# Shaping a nanobody against a VapC toxin

The target is a VapC family toxin from a Myxococcales type II toxin-antitoxin system, possibly one domain of it: MRLLLDTCALLWFVDDADQLSATARQQLADGDNEVFVSVASYWEIVIKYHKGRLELPCEPDEWFSAAVAEDALLDVEAPDITALHRLGSPGEHKDPFDRLLIATASRLDLAIVTSDVRFAPYGVKVVW

The starting nanobody is: EVQLVESGGGLVQAGGSLRLSCVASGIIDDDNLMAWYRQPPGNERDWVATIIYWPTLYADSVKGRFTVSRDNAKNTLYLQMNSLEPEDTATYYCWDDRNDIWGQGTLVTVSS

Computed backbone of the complex, before any changes:
């Protein structure tokens, strides 16, 4: 499978945290699966870190680079902005980072690893 | 309800510069994802640049020539366009992800 981590799943995966579900852990550990991360998650981490809402053991750029390298993650470097405007109105779900992840997953046919039930109504595949 | 109004378009010689403005009728802040798109004559709307908090992102065709910026006190998004080429001729649109709204567009024509 080709998997895209949401920001929380990325954080929990790097920390090997208990919040990561058994299904997600198994799929992320499967060597036949490709695991992707998006620049949208990097942006969200940077913002939360600067606002004091996220603690990291080092600066966000160092943390993200190490996570990508140590866990053999595939970085989605190309901006997925071109299709973002086609997702339609966000309604009550206005998180721009979630919407960027959804646009990425839809364009590249990725399944999103997330515990957030609000992703499924957009028609993307969800793993949890 | 938030509305977006672009301005600053016009006719310019190749190699010239323009600064586009997009004024929002509502509050914009660092948590708003906003973007510039352009639509060349007879073509689809193409992404140009995006700003949220930082970093900014640019399409490859405009990197190093265009700069997007924001003044939250004025509820205004800017696009500074330098070293303009005839291929930059398009109607330029401001877009706000939070409200899924577009401005009316401002036409930029770059003559050779």
């Amino acid at each position: 499978m080709r998997l895209l981590l949401d920001t929380c799943a990325l954080l929990w995966f790097v920390d090997d945290a208990d919040q990561l579900s058994a299904t997600a852990r198994q799929q992320l550990a499967d060597g036949d699966n490709e695991v992707f991360v998006s620049v949208a998650s990097y942006w969200e981490i940077v913002i939360k870190y600067h606002k004091g809402r996220l603690e990291l053991p080092c600066e966000p750029d160092e943390w993200f680079s190490a996570a990508v390298a140590e866990d053999a993650l595939l970085d989605v470097e190309a901006p997925d902005i071109t299709a973002l405007h086609r997702l339609g109105s966000p309604g009550e779900h206005k998180d721009p980072f979630d919407r960027l992840l959804i646009a990425t997953a839809s364009r590249l046919d990725l399944a999103i690893v997330t515990s957030d039930v609000r992703f499924a109504p957009y028609g993307v595949k969800v793993v949890w | 309800e938030v509305q977006l109004v672009e301005s600053g378009g016009g006719l310019v010689q190749a190699g010239g510069s323009l600064r586009l403005s997009c004024v929002a009728s509502g509050i914009i802040d660092d948590d708003n994802l906003m973007a510039w798109y352009r639509q060349p004559p007879g073509n689809e709307r193409d992404w140009v640049a995006t700003i949220i908090y930082w970093p900014t992102l640019y399409a490859d065709s405009v990197k190093g020539r265009f700069t997007v910026s924001r003044d939250n006190a004025k509820n205004t998004l800017y696009l500074q366009m330098n070293s303009l080429e005839p291929e930059d001729t398009a109607t330029y649109y401001c877009w706000d992800d939070r409200n899924d709204i577009w401005g009316q567009g401002t036409l930029v024509t770059v003559s050779s």

The target site combines helical residues (W43, V46, I47, H50, K51, L84, H85, P96, F97, R99, L100) with loop residues (E77, A78, P79, I81, T82, S89, K94). Numbering runs sequentially along each chain, without an antibody scheme.

All structures and binding effects here are computed, not measured, and may be mistaken. Every swap is in the binder, and each design is compared with the baseline, the best design so far. The first baseline is the starting nanobody, which has no reliable placement on the target.

## 1. What does W95H+N99D do?

Both swaps lie in CDR3, where neither original residue has a known contact. The pair is predicted to be harmful. The binder remains unplaced, so contacts offer no explanation.

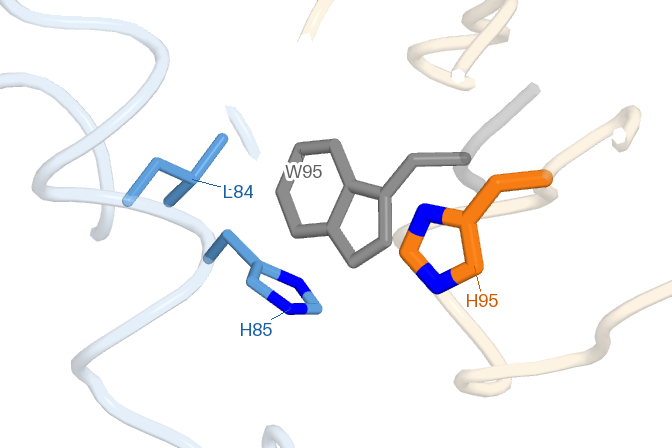
W95H near target L84 and H85, with the old side chain gray, the new one orange and target residues blue. Dashes in these pictures mark polar contacts in a single prediction; the text goes by what most predictions agree on, which may be fewer bonds.

## 2. How does W95Y+D97N fare?

This shrinks a CDR3 ring and removes a nearby charge, both without established partners. The prediction is a harmful change. No dependable pose emerges to show why.

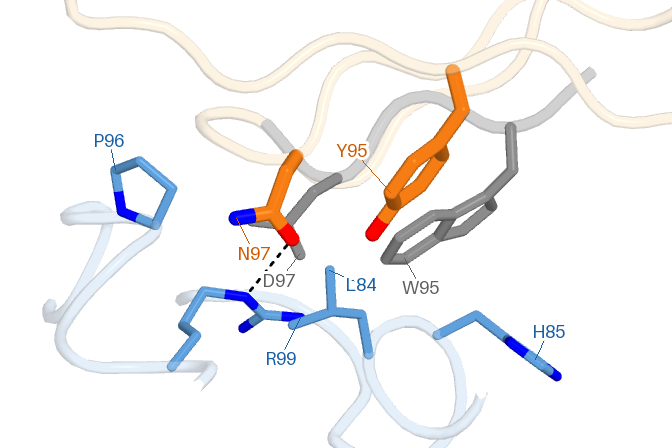
D97N and W95Y near target L84, H85, P96 and R99.

## 3. What about Y53K+P55L+D100E?

CDR2 gains a positive charge and loses a proline, while a CDR3 acid lengthens. None has known contacts. Together they are expected to be harmful, and the binder's position stays uncertain.

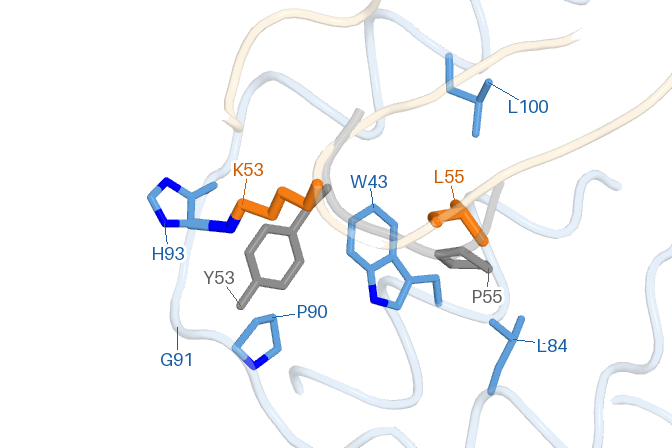
Y53K and P55L near target W43, L84 and L100, with the old binder laid onto the new pose.

## 4. What follows from L33I+D97Y?

A CDR1 leucine changes its branching and a CDR3 acid becomes aromatic, again with no contacts to go on. This design is predicted to be harmful. Without a settled pose, the cause is unknown.

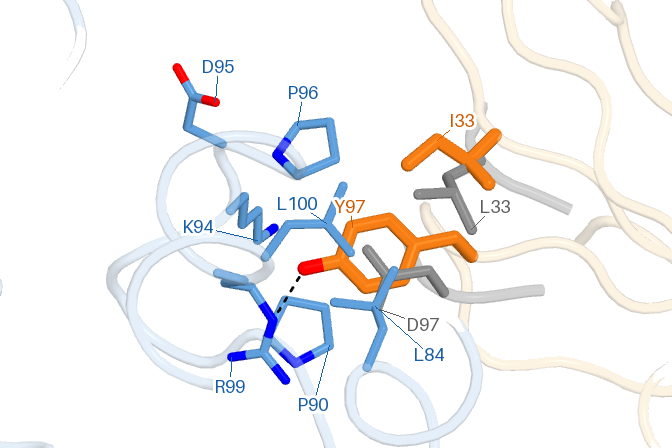
D97Y and L33I near target L84, P96, R99 and L100.

## 5. What does T50M+L57Y+D100S do?

Two CDR2 side chains grow and CDR3 loses an acid, all at positions with no known partners. The combination is predicted to be very helpful and becomes the baseline.

The binder now docks convincingly. Its M50 rests against target W43 and I81. Its Y57 covers target W43, A78, P79 and I81 and hydrogen-bonds to the E77 backbone, while its S100 grazes target S89. The larger side chains probably fill out a hydrophobic patch, though no swap is tested alone.

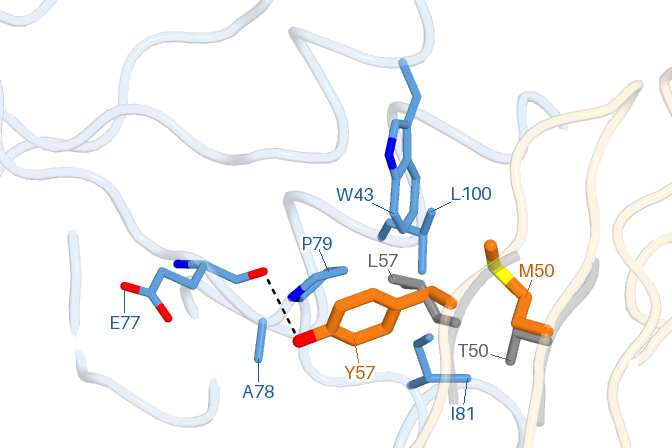
L57Y and T50M near target W43, E77, P79 and I81.

## 6. How does L33F+W54G+T56L fare?

Binder L33 nestles against target L84, P96 and L100, and binder W54 against V46 and I47. Binder T56 has no lasting contact. The swaps are predicted to be very harmful. The pose dissolves, plausibly because glycine gives up the tryptophan's surface or phenylalanine fits poorly.

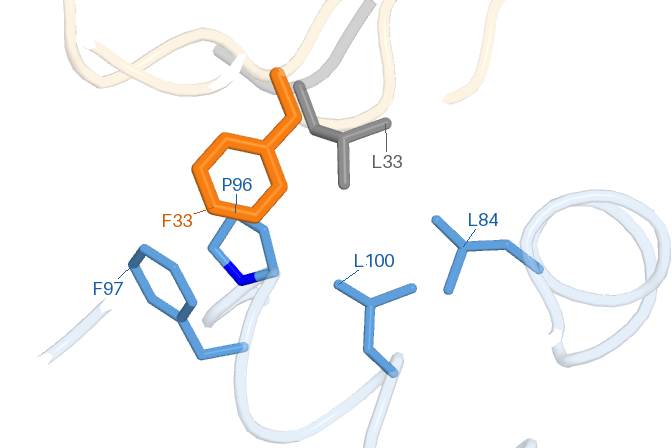
L33F near target L84, P96, F97 and L100.

## 7. What about W54I+D97W+R98Y?

Binder W54 covers target V46 and I47. In CDR3, D97 touches target L84 and forms a salt bridge with target R99, while R98 makes a backbone hydrogen bond to target K94. A strongly harmful effect is predicted. No reliable pose survives, perhaps because the broad ring and the charge pair disappear together.

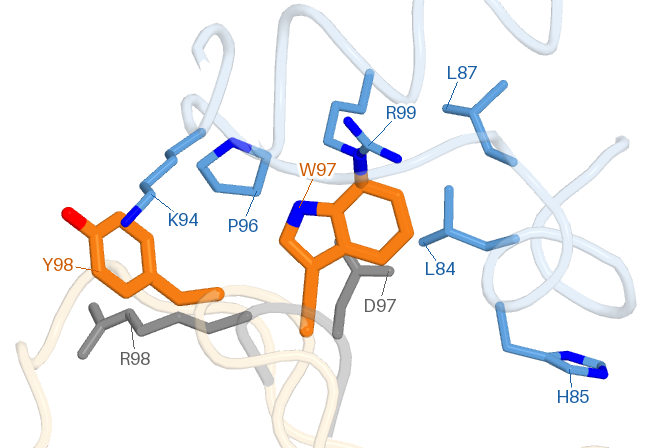
D97W and R98Y near target L84, K94 and R99.

## 8. What follows from L33V+Y53K+P55D?

Binder L33 meets target L84, P96 and L100. In CDR2, Y53 lies against target I47 and K51, and P55 against W43 and I47. This set is expected to be very harmful.

The binder shifts to another pose, with V33 on target R118, K53 lacking a stable partner, and D55 near the like-charged target E92. The original site probably disfavors a lysine beside its K51 and an acid on its hydrophobic surface.

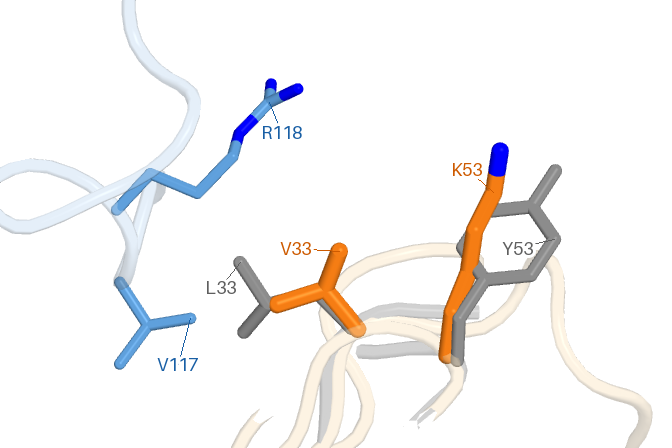
L33V and Y53K with target V117 and R118, the old binder laid onto the new pose.

## 9. What does D31I+I52W do?

Binder D31, in CDR1, only brushes target P96, while binder I52 presses against P96 and F97. The modelled effect is severely harmful. Docking becomes uncertain, possibly because tryptophan is too bulky for the isoleucine's space.

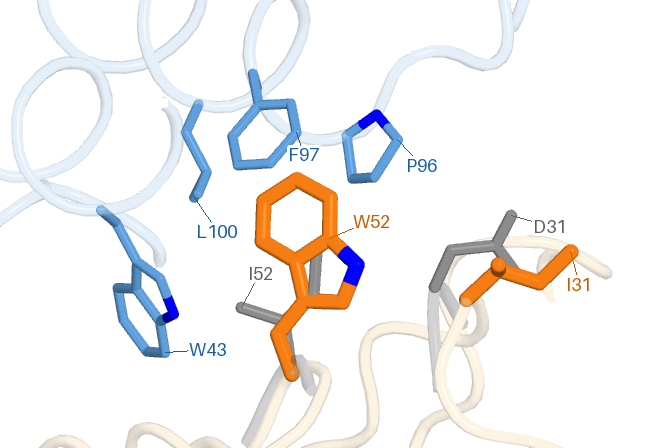
I52W and D31I near target W43, P96 and F97.

## 10. How does M50T+R98G fare?

Binder M50, which spans target W43 and I81, reverts to threonine. Binder R98, with its backbone hydrogen bond to target K94, loses its side chain. The pair is predicted to be harmful.

T50 reaches only target I81, and G98 hardly meets K94. Binder I52 and P55 also lose target P96 and I47, respectively. New salt bridges from binder D30 and D31 to target K51, and a hydrogen bond from binder Y37 to the target T82 backbone, apparently cannot offset the lost packing.

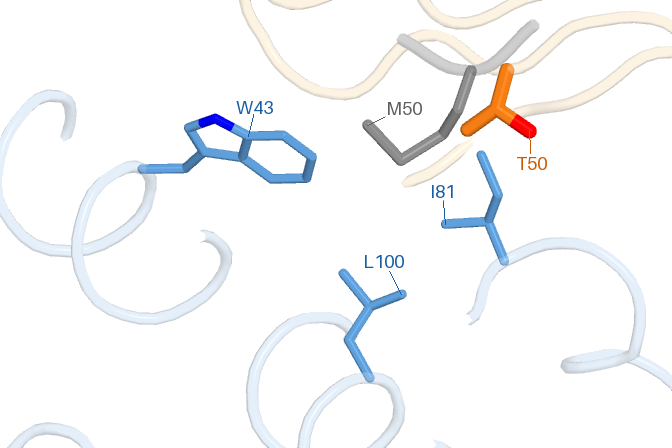
M50T near target W43, I81 and L100.

## 11. What about T56W+W95T?

Binder T56 has no regular partner, whereas binder W95 leans on target H85. These swaps are predicted to be highly harmful. The binder loses its placement, perhaps through losing the ring against H85 or through crowding in CDR2.

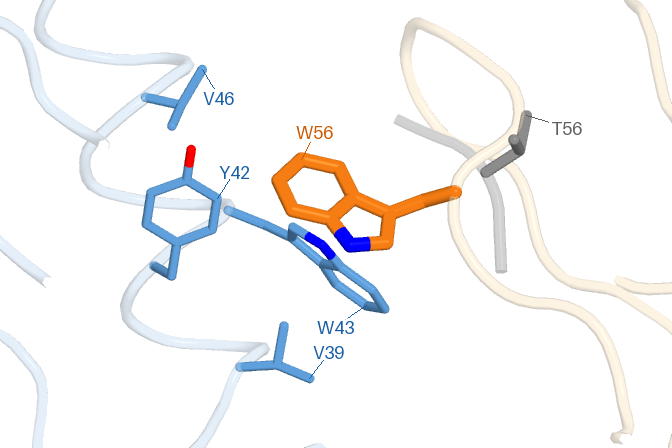
T56W near target Y42, W43 and V46, with the variant laid onto the earlier design's pose.

## 12. What follows from L33A+I52P?

Binder L33 and I52 share target P96, with L33 also reaching L84 and L100, and I52 reaching F97. The change is computed to be very harmful. No clear pose remains. Both replacements likely leave hydrophobic surface uncovered, and proline may distort CDR2.

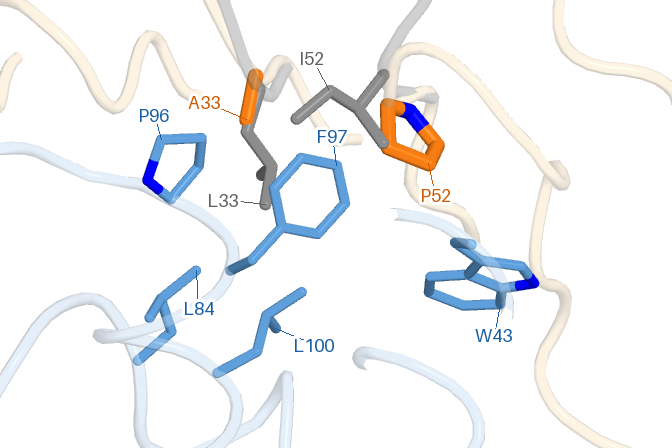
L33A and I52P near target L84, P96 and F97, with the variant laid onto the earlier design's pose.

## 13. What does D31T+I52L+R98H do?

Binder D31 skims target P96, I52 sits on P96 and F97, and R98 has its backbone hydrogen bond to K94. The trio is predicted to be helpful and becomes the baseline.

T31 and L52 keep their predecessors' contacts, and H98 rests against target K94. Binder Y53 gains target F97. Binder Y37 loses target T82, P55 loses I47, and E44 loses its salt bridge to R86. Less positive charge beside K94 may help, but these mixed changes single out no cause.

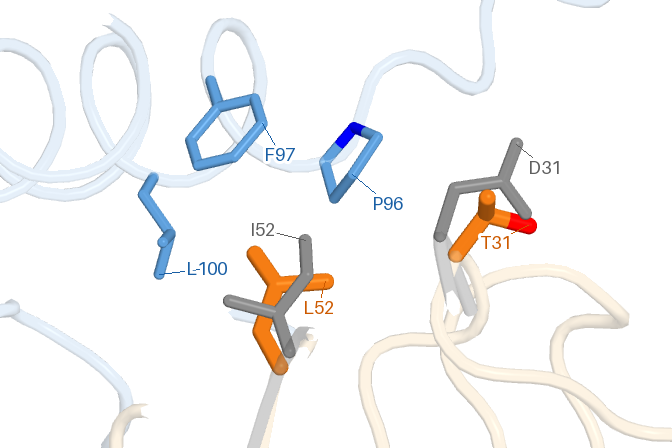
I52L and D31T near target P96, F97 and L100.

## 14. How does T31I+D97I+S100Y fare?

Binder T31 and S100 lightly touch target P96 and S89, respectively, while D97 contacts L84 and pairs with R99. The prediction is strongly harmful. The pose is lost, plausibly because isoleucine cannot pair with arginine, though the bulky tyrosine could contribute.

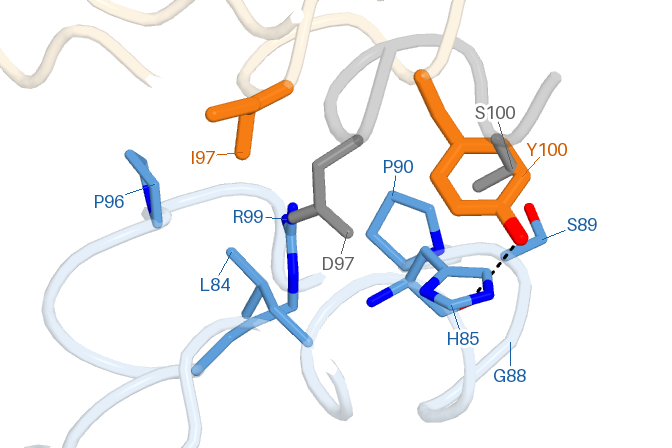
S100Y and D97I near target L84, S89 and R99.

## 15. What about L33Y+H98Q?

Binder L33 sits among target L84, P96 and L100, and binder H98 lies along K94. This pair is expected to be very harmful. The binder no longer docks reliably. A large ring with a polar tip may suit the leucine's niche poorly.

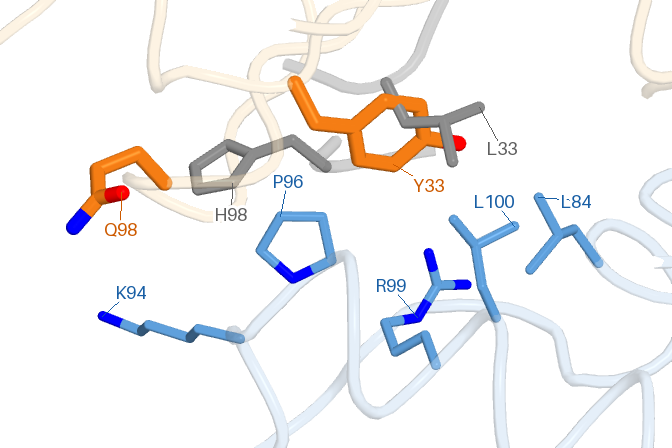
L33Y and H98Q near target L84, K94, P96 and L100.

## 16. What follows from W54L+D97V?

Binder W54 contacts target V46 and I47, and binder D97 contacts L84 and bridges to R99. Replacing both is predicted to be severely harmful. As in design 7, the pose vanishes, suggesting that hydrophobicity alone cannot replace this ring and charge.

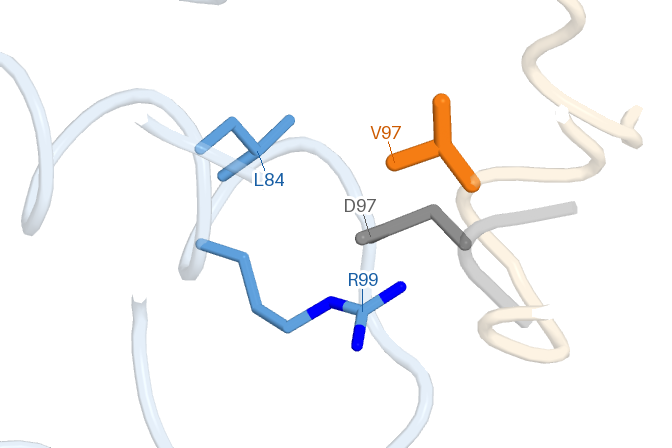
D97V near target L84 and R99.

## 17. What does L52N+Y57L do?

Binder L52 lies against target P96 and F97, and binder Y57 against W43 and P79. A very harmful effect is predicted. No trustworthy pose remains, probably because asparagine is too polar for its neighbors, leucine covers less than tyrosine, or both.

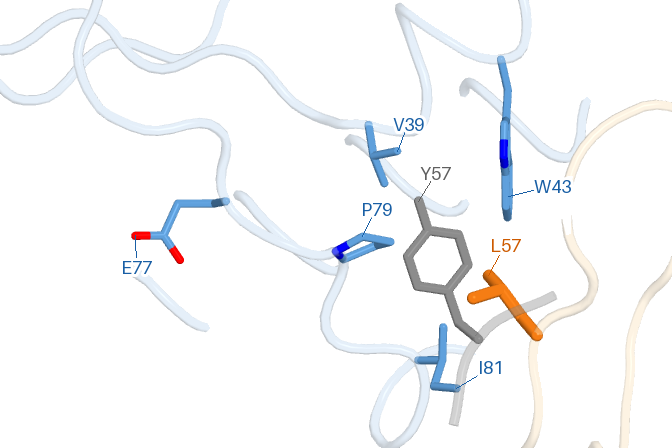
Y57L near target W43, E77, P79 and I81.

## 18. How does P55I+Y57F fare?

Binder P55 touches target W43, and binder Y57 touches W43 and P79. The swaps are predicted to be helpful and form the new baseline.

I55 reaches target W43 and I47, while F57 covers W43, A78 and P79. Binder Y37 regains target T82, Y53 regains K51, and W54 trades V46 for H50. Wider hydrophobic coverage is the likely benefit, and the tyrosine hydroxyl appears dispensable.

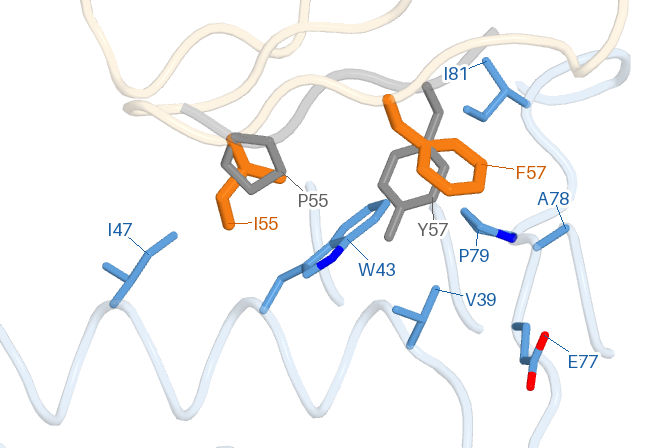
Y57F and P55I near target W43, I47, A78 and P79.

## 19. What about Y53D+F57Y?

Binder Y53 contacts target I47, K51 and F97, and binder F57 contacts W43, A78 and P79. This pair is predicted to be helpful and is carried forward.

D53 keeps target I47 and forms a salt bridge with K51, while Y57 retains the phenylalanine's partners. Binder D46 gains target T82 as Y37 loses it, and W54 returns from target H50 to V46. The new charge pair is a plausible cause, though it is not isolated.

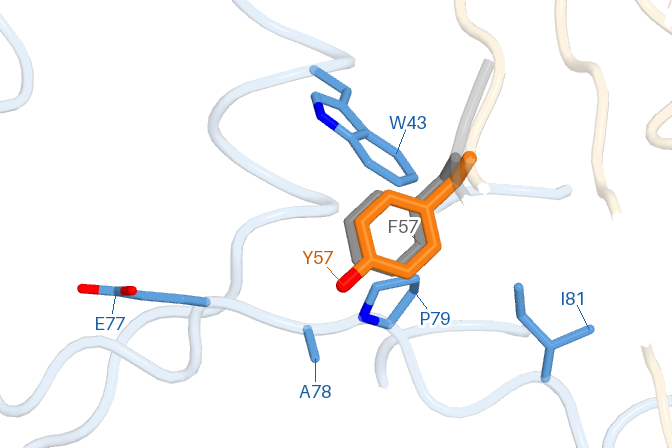
F57Y near target W43, A78 and P79.

## The resulting design

Design 19 is the best overall, with a confidently modelled interface and far better predicted binding than the start. It carries D31T+T50M+I52L+Y53D+P55I+L57Y+R98H+D100S.

Its sequence is: EVQLVESGGGLVQAGGSLRLSCVASGIIDDTNLMAWYRQPPGNERDWVAMILDWITYYADSVKGRFTVSRDNAKNTLYLQMNSLEPEDTATYYCWDDHNSIWGQGTLVTVSS

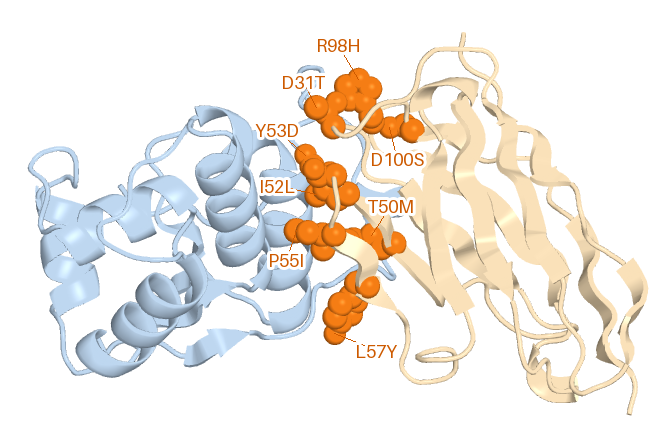
The whole final complex, with the target pale blue, the binder pale orange and side chains that differ from the start as orange spheres.

## What this target wants

The predictions favor a largely hydrophobic CDR2. Around target W43, I47, P79 and I81, that means methionine at binder 50, isoleucine at 55 and an aromatic ring at 57. They also favor binder W54 against target V46 and I47, leucine or isoleucine at binder 52 against P96 and F97, and binder L33 among L84, P96 and L100.

Acids are favored opposite basic residues: binder D53 with target K51, and binder D97 with target R99. Binder W95 and W102 lean on target H85, H98 rests on K94, and S100 hydrogen-bonds to S89. Framework residues Y37, D46 and W47 hold target I81 and T82.

The predictions discourage resizing binder L33, putting bulky, polar or proline residues at 52, placing lysine at 53 or an acid at 55, and giving up W54, W95 or D97. Because every design combines swaps, each single-position preference remains an inference.